The target is a MoaF-like domain-containing protein from Actinomycetes, and the sequence used may represent just one domain of it. The binding site spans several strands and the loops around them, offering aromatic and aliphatic surfaces alongside a few polar and charged side chains.

Target sequence: MTSPDAAPHPTASLPPQEDHVDGPSSTALAGAVLEYRYTRGTRYRLSFDHDGHVTFAELDAAPGGLPAPVLDYRARELRPGLVLVHWIVKPAAIHVTLAVDLTAGTVYAAAMMPPNRWEFWDSGVIDSVTRVAADGTPLPG

Starting design, a 74-residue minibinder: LDLNSGDWSAEEIKDPEVKRAVVEALDRYLDRLLDHGPGVISAYLSFVREVVGYQMPDVYEEVVRRARRKLRER

Here is the predicted structure of the unmutated complex.
């Protein structure tokens, strides 16, 4: 038996869980303020603080001045400038995953609300990225 | 009622009975969210806009009207 040269097993085990699933979230987006638009034209601002929170605002809608939620996010930098980020609006069971490609200037969204099997699947163009310091002060461009 | 936004046909998105059923389902879900505050409602409405509003903009507008009324009445 020459085990080192044996063919791969037909039921090869799944790769080990990545650290970002079980470990600390990436800080690649910390302090980033991202404005982008989906292909259908809706525009959003995402604001990532330095403590693992994100908030978002729809830039062109004025639904009576409702405040944006502050949400916990988890992120993994898949490669420099490409960040997978995820958050949940827990009371509504809305799960949002974005792939943010800062190099290409694109966002890809996969969002769903599983109790109703609703989903949103789109891409977008990043219009701007700015940064703020941990105290909220805008950083120079 | 199947609320999978990707499954509505061109006929269904124009059918008043389908539109009423979708509004009522969205309204029932909205009722469950009211105690969680206006930020949660805002996030919900943004999601509804992206999933439902571009196929049935009048449905989205009605849900927004209902959400605003419910928030005023609290």
């Amino acid at each position: 038996m020459t085990s080192p040269d044996a063919a791969p097993h037909p039921t090869a085990s799944l790769p080990p869980q990545e650290d970002h699933v079980d470990g600390p979230s990436s800080t690649a987006l910390a302090g980033a303020v991202l404005e982008y638009r989906y292909t259908r034209g809706t525009r959003y601002r995402l604001s990532f603080d330095h403590d693992g929170h994100v908030t978002f605002a729809e830039l062109d809608a004025a639904p009576g001045g409702l405040p944006a939620p502050v949400l916990d996010y988890r992120a993994r930098e898949l490669r420099p400038g490409l960040v997978l980020v995820h958050w949940i609006v827990k009371p509504a069971a809305i799960h949002v995953t974005l792939a943010v490609d800062l190099t290409a200037g694109t966002v890809y969204a996969a969002a769903m609300m599983p109790p109703n099997r609703w989903e949103f699947w789109d891409s977008g163009v990043i219009d701007s990225v700015t940064r703020v310091a941990a105290d909220g002060t805008p950083l120079p461009g | 009622l199947d609320l999978n936004s990707g499954d509505w046909s061109a006929e269904e998105i124009k059918d008043p009975e389908v539109k009423r059923a979708v509004v009522e389902a969205l309204d029932r879900y909205l009722d469950r969210l009211l105690d969680h505050g206006p930020g949660v409602i805002s996030a919900y409405l943004s999601f509804v806009r992206e999933v439902v509003g571009y196929q049935m903009p009048d449905v989205y507008e009605e849900v927004v009207r209902r959400a605003r009324r419910k928030l005023r009445e609290r």

All structures and effects described here came from computational prediction, not from measurement. Each trial was compared with the parent sequence, meaning the best design up to that point. Residues belong to the binder unless marked as the target's.

## Trial 1: P38F+V48Y

P38F+V48Y was predicted to bind much more weakly. Both positions lay in helix 3. F38 rested on target P67 as the proline had, while Y48 reached target M113 and W118, where valine had only grazed W118. Added contact therefore did not help, and the contacts alone did not explain the loss.

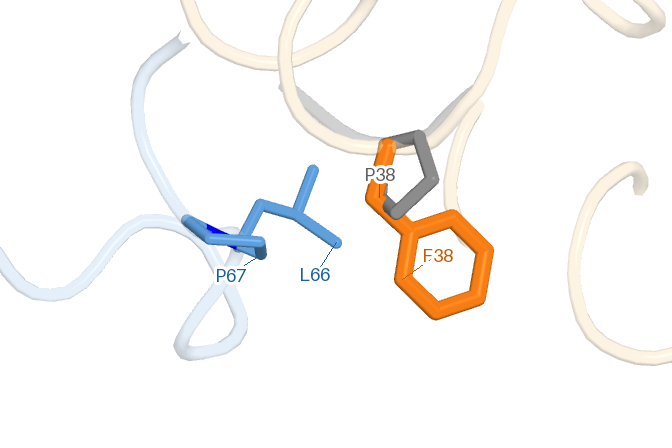
P38F beside target L66 and P67, with the old side chain gray, the new one orange and target residues blue. The close-ups each come from a single predicted structure, whose polar contacts are dashed; the text goes by what most predictions agree on, which may be fewer bonds.

## Trial 2: H36Y+E50V+R68A

H36Y+E50V+R68A was predicted to weaken binding. Y36 stayed on target P91. In helix 3, V50 kept the backbone hydrogen bond to target R40 but could not replace glutamate's bonds to the hydroxyls of target T42 and Y44. A68 also gave up a bond to the backbone of target A62. These missing polar contacts plausibly outweighed a new bond from S42 to target P67.

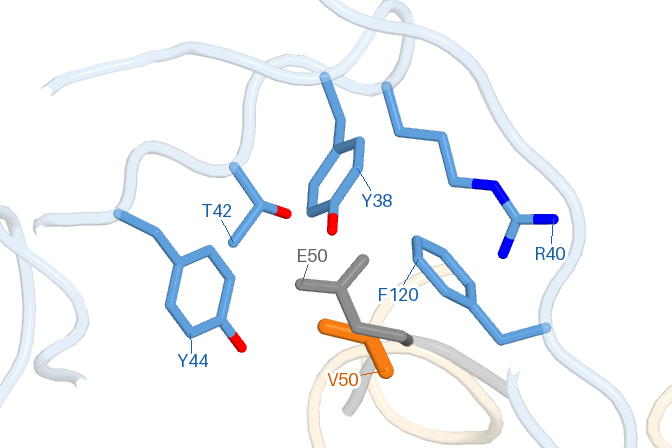
E50V among target Y38, R40, T42, Y44 and F120.

## Trial 3: L3E+H36E

L3E+H36E gave a predicted loss. In the N-terminal loop, L3 had lain against target W118 and made a backbone hydrogen bond to it, whereas E3 found no stable partner. E36 still touched target P91, but put a charge beside a nonpolar ring. Either change could have been costly.

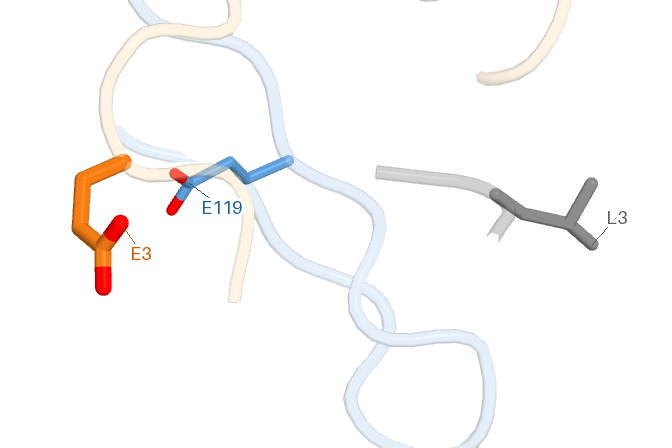
L3E near target E119, with the old binder overlaid on the new pose.

## Trial 4: Y29H+A43K+E50D

With Y29H+A43K+E50D, the design was predicted to bind far worse. In helix 2, H29 retained contact with target M113 but lost tyrosine's hydrogen bond to the backbone of target A92. K43 bonded to the backbone of target F56, yet brought a long, charged side chain into a nonpolar spot. The shorter D50 still bonded to target T42 and Y44 but lost the backbone bond to target R40.

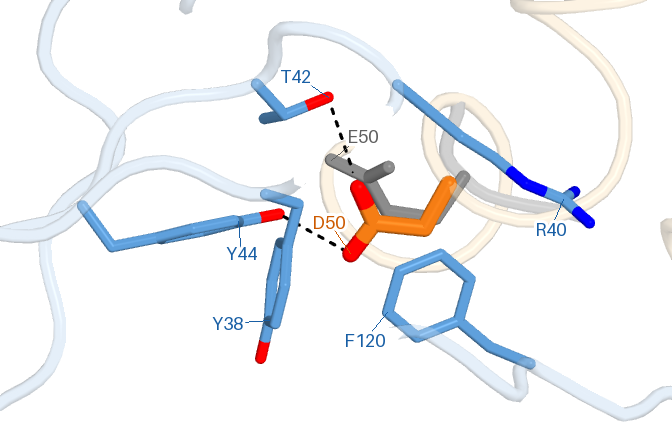
E50D with target Y38, R40, T42, Y44 and F120.

## Trial 5: L3F+Y54W

L3F+Y54W left predicted binding essentially unchanged. F3 still leaned on target W118, though without the backbone hydrogen bond, and W54 covered target R40 as tyrosine had. Larger rings seemed to be tolerated at these positions without adding anything.

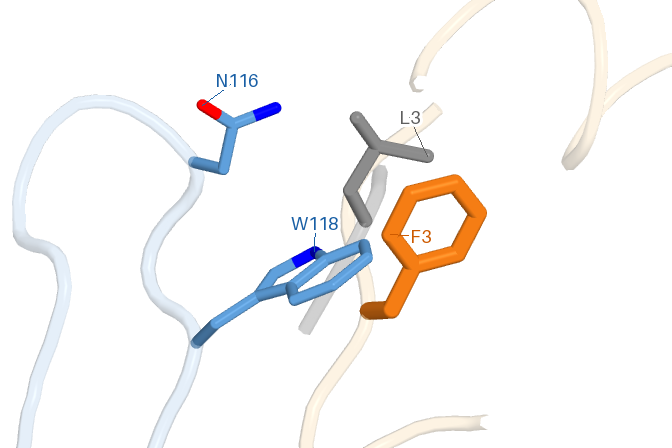
L3F next to target N116 and W118.

## Trial 6: Y29I+V40A

Y29I+V40A was predicted to impair binding. Isoleucine has no side-chain donor for the backbone of target A92, and it only brushed target M113 and N116. A40 largely gave up valine's contact with target P91. Both mutations probably loosened the hold on this region, although W8 picked up contact with target W118.

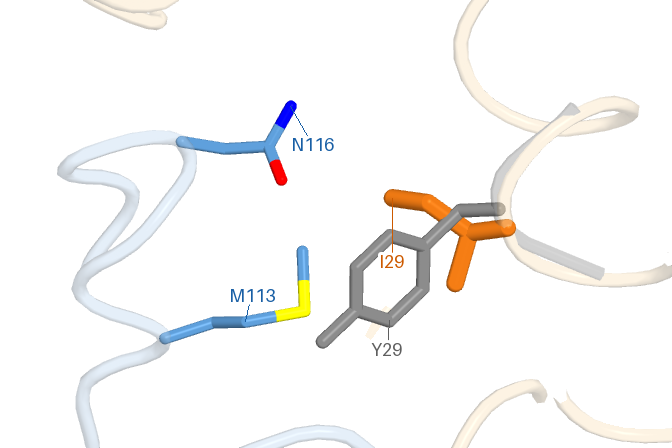
Y29I near target M113 and N116, with the old binder overlaid on the new pose.

## Trial 7: Y44R+E50D

Y44R+E50D produced a large predicted loss. The variant could not be placed reliably, so its contacts were unknown. In the parent sequence, the binder's Y44 had rested on target M113. Replacing that ring with a charge while shortening E50 may have disturbed two footholds of helix 3 at once.

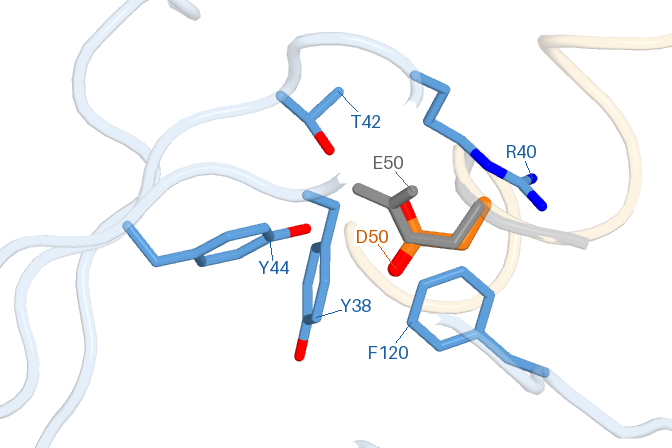
E50D near target Y38, R40, T42, Y44 and F120, with the variant overlaid on the earlier design's pose.

## Trial 8: L26Q+Y54H

L26Q+Y54H was predicted to bind more tightly, and it became the parent sequence. Q26 in helix 2 preserved leucine's contact with target W118, while its amide added a hydrogen bond to target N116. H54 remained against target R40. Elsewhere, Y29 gained contact with target P115, and F47 with target F120. The new bond may have helped, but the two mutations were not tested separately.

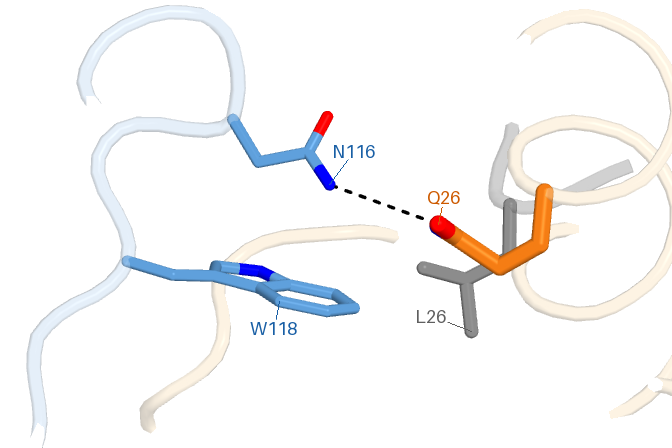
L26Q beside target N116 and W118.

## Trial 9: Q26L+H36Y+G39A

Q26L+H36Y+G39A was predicted to bind about as well as the parent sequence, and was not kept. L26 stayed on target W118 but lost the bond to target N116, and N4 lost its backbone bond to target W118. Y36 remained on target P91. The methyl of A39 settled against target P67 and P69, which glycine had scarcely reached, so gains and losses may have cancelled.

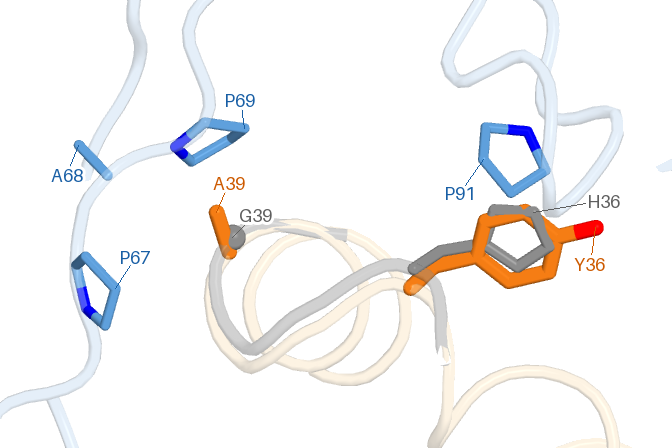
G39A and H36Y with target P67, A68, P69 and P91.

## Trial 10: D2E+L71V

D2E+L71V was predicted to weaken binding sharply. E2 kept the salt bridge to target R117, and V71 in helix 4 still touched target L66. However, the binder shifted, losing the bond from Q26 to target N116 and the contact from Y29 to target P115. Even conservative changes in side-chain length could apparently alter how the whole binder sat.

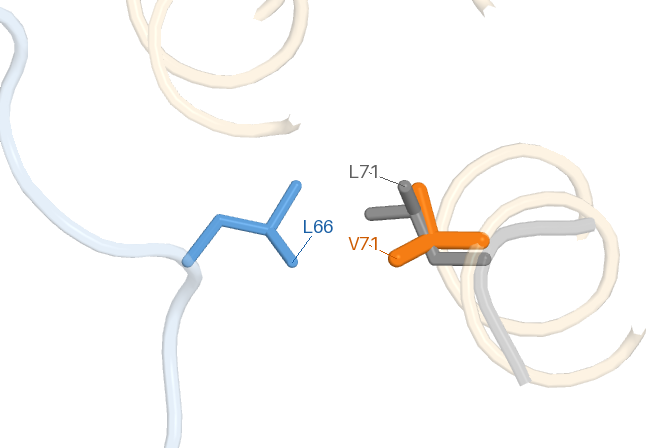
L71V against target L66.

## Trial 11: S42K+A43L+E50A

S42K+A43L+E50A was predicted to bind worse. K42 extended from target L66 to P67 and A68, and L43 added target L71 to alanine's contacts. However, A50 lost the hydrogen bonds to target T42 and Y44, and H54 came away from target R40. The extra nonpolar contact apparently did not compensate, and leucine may also have been too bulky at 43.

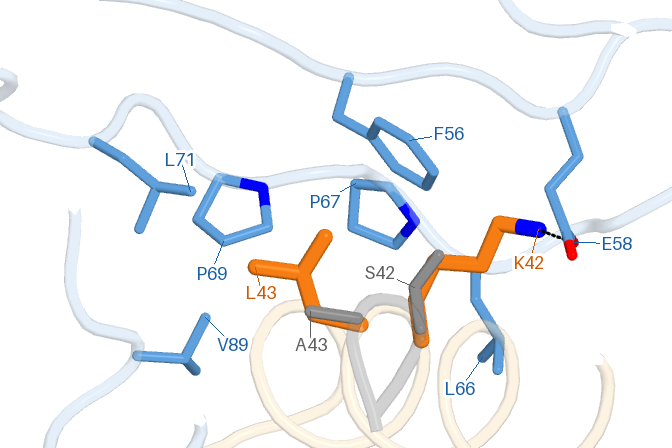
A43L and S42K among target F56, E58, L66, P67, P69, L71 and V89.

## Trial 12: N4R+G39L+R49Y

N4R+G39L+R49Y was predicted to impair binding severely. No dependable pose emerged, so any explanation rested on the parent sequence's contacts. Tyrosine could not reproduce the salt bridge from R49 to target E58. L39 may have crowded target P67 and P69, and R4 put a positive charge near target R117.

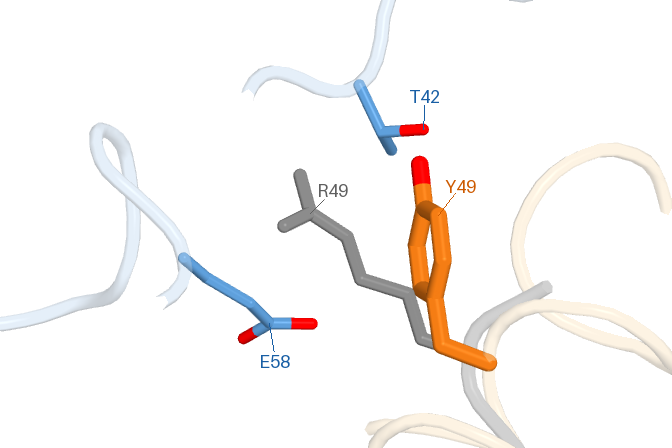
R49Y near target T42 and E58, with the variant overlaid on the earlier design's pose.

## Trial 13: D2S+H36E+H54Y

For D2S+H36E+H54Y, the result was a large predicted loss. Neutral S2 lost the salt bridge to target R117 and made no lasting contact. E36 again placed a carboxylate by target P91, as in trial 3. Y54 stayed on target R40 but undid one of the mutations from trial 8, so all three remained possible causes.

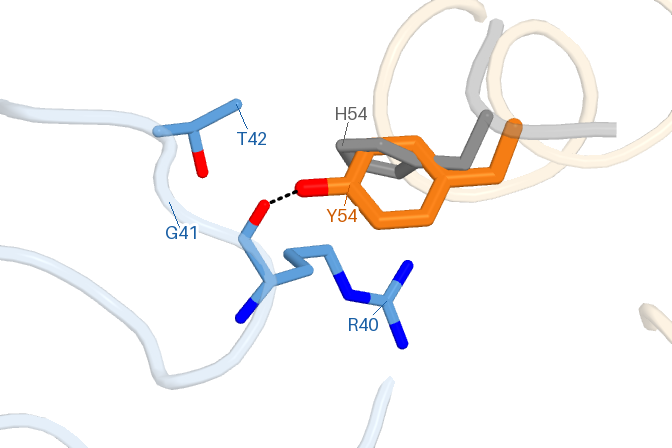
H54Y beside target R40, G41 and T42.

## Trial 14: A43V+R68E

A43V+R68E was predicted to bind far more weakly. Its position on the target was uncertain. A43 had nestled among target F56, P69 and V89, where branched valine might not fit, and valine also favors helices less than alanine does. R68 had only skimmed the target loop from A62 to G65, though reversing its charge could still have mattered.

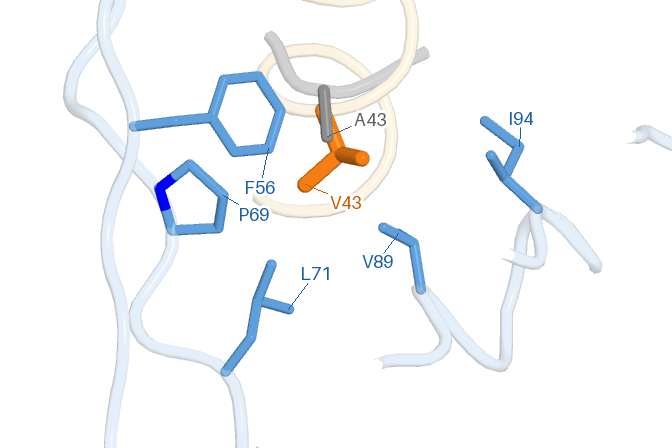
A43V among target F56, P69, L71, V89 and I94, with the variant overlaid on the earlier design's pose.

## Trial 15: N4D+Y29K+G39A

N4D+Y29K+G39A was predicted to strengthen binding, and all three mutations were carried forward. D4 lay against target N116 and made a backbone-to-backbone hydrogen bond with target R117, while L3 took over the backbone bond to target W118. K29 shed tyrosine's packing but kept the bond to the backbone of target A92, which histidine and isoleucine had lost. A long hydrogen-bond donor therefore seemed to matter more than a ring. A39 again met target P67 and P69. The predicted gain came despite Q26 losing its bond to target N116.

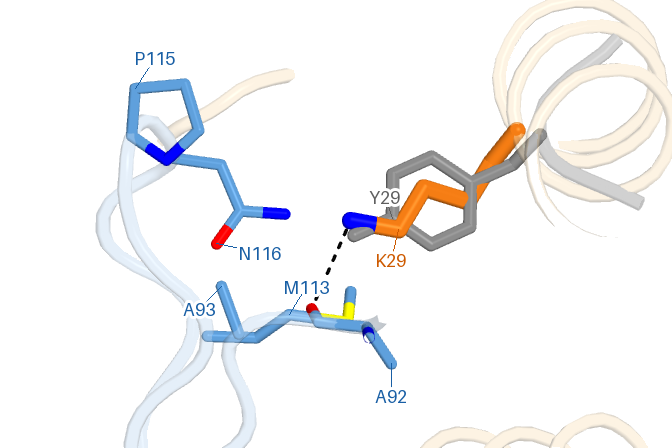
Y29K with target A92, A93, M113, P115 and N116.

## Trial 16: V22L+Q26L

V22L+Q26L was predicted to improve binding and was kept. Both helix 2 positions touched target W118 before and after. With Q26 no longer bonded to target N116, two leucines plausibly made a better nonpolar cover for the indole ring. K29 also gained contact with target M113, and V51 with target F120.

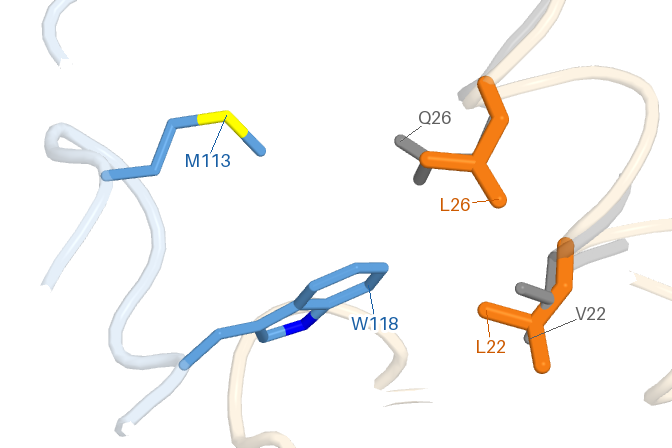
Q26L and V22L beside target M113 and W118.

## What this target wants from a binder

The design from trial 16 was the best overall. It carried N4D+V22L+Y29K+G39A+Y54H relative to the start and was predicted to bind far more tightly, with a confidently modelled interface.

Final sequence: LDLDSGDWSAEEIKDPEVKRALVEALDRKLDRLLDHGPAVISAYLSFVREVVGHQMPDVYEEVVRRARRKLRER

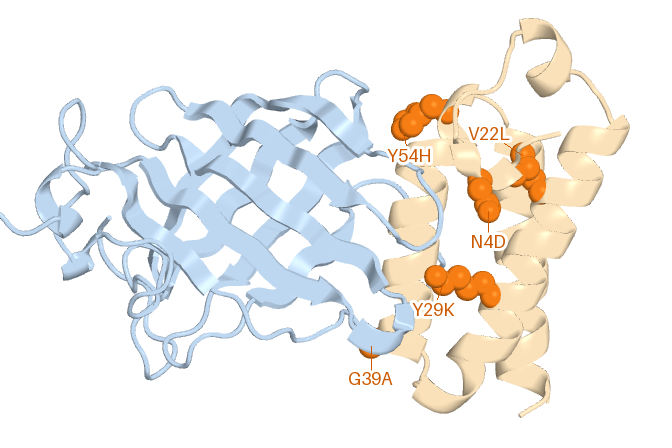
The whole final complex, with the target pale blue, the binder pale orange and side chains that differ from the start as orange spheres.

Because mutations always came in groups, the preferences at single positions were inferences. The predictions favored surrounding target W118 with nonpolar side chains, here W8, L22, L26, F47, V51 and V52. F47, which was never varied, also spanned target I94, A111, M112 and M113. Nearby, L33, H36 and V40 covered target P91, and alanines at 39 and 43 suited the close approach to target P67, P69, F56 and V89.

Around this core, the predictions favored well-placed polar groups: aspartate at 2 for target R117, a long donor at 29 for the backbone of target A92, and glutamate at 50 for target T42 and Y44. S46 and R49 engaged target E58, and H54 lay on target R40 while bonding to target T42.

The predictions argued against enlarging A43, putting glutamate at 36, replacing E50 or removing the donor at 29. Every variant with one of those changes was predicted to bind worse, and extra bulk was no reliable remedy even when it added contacts.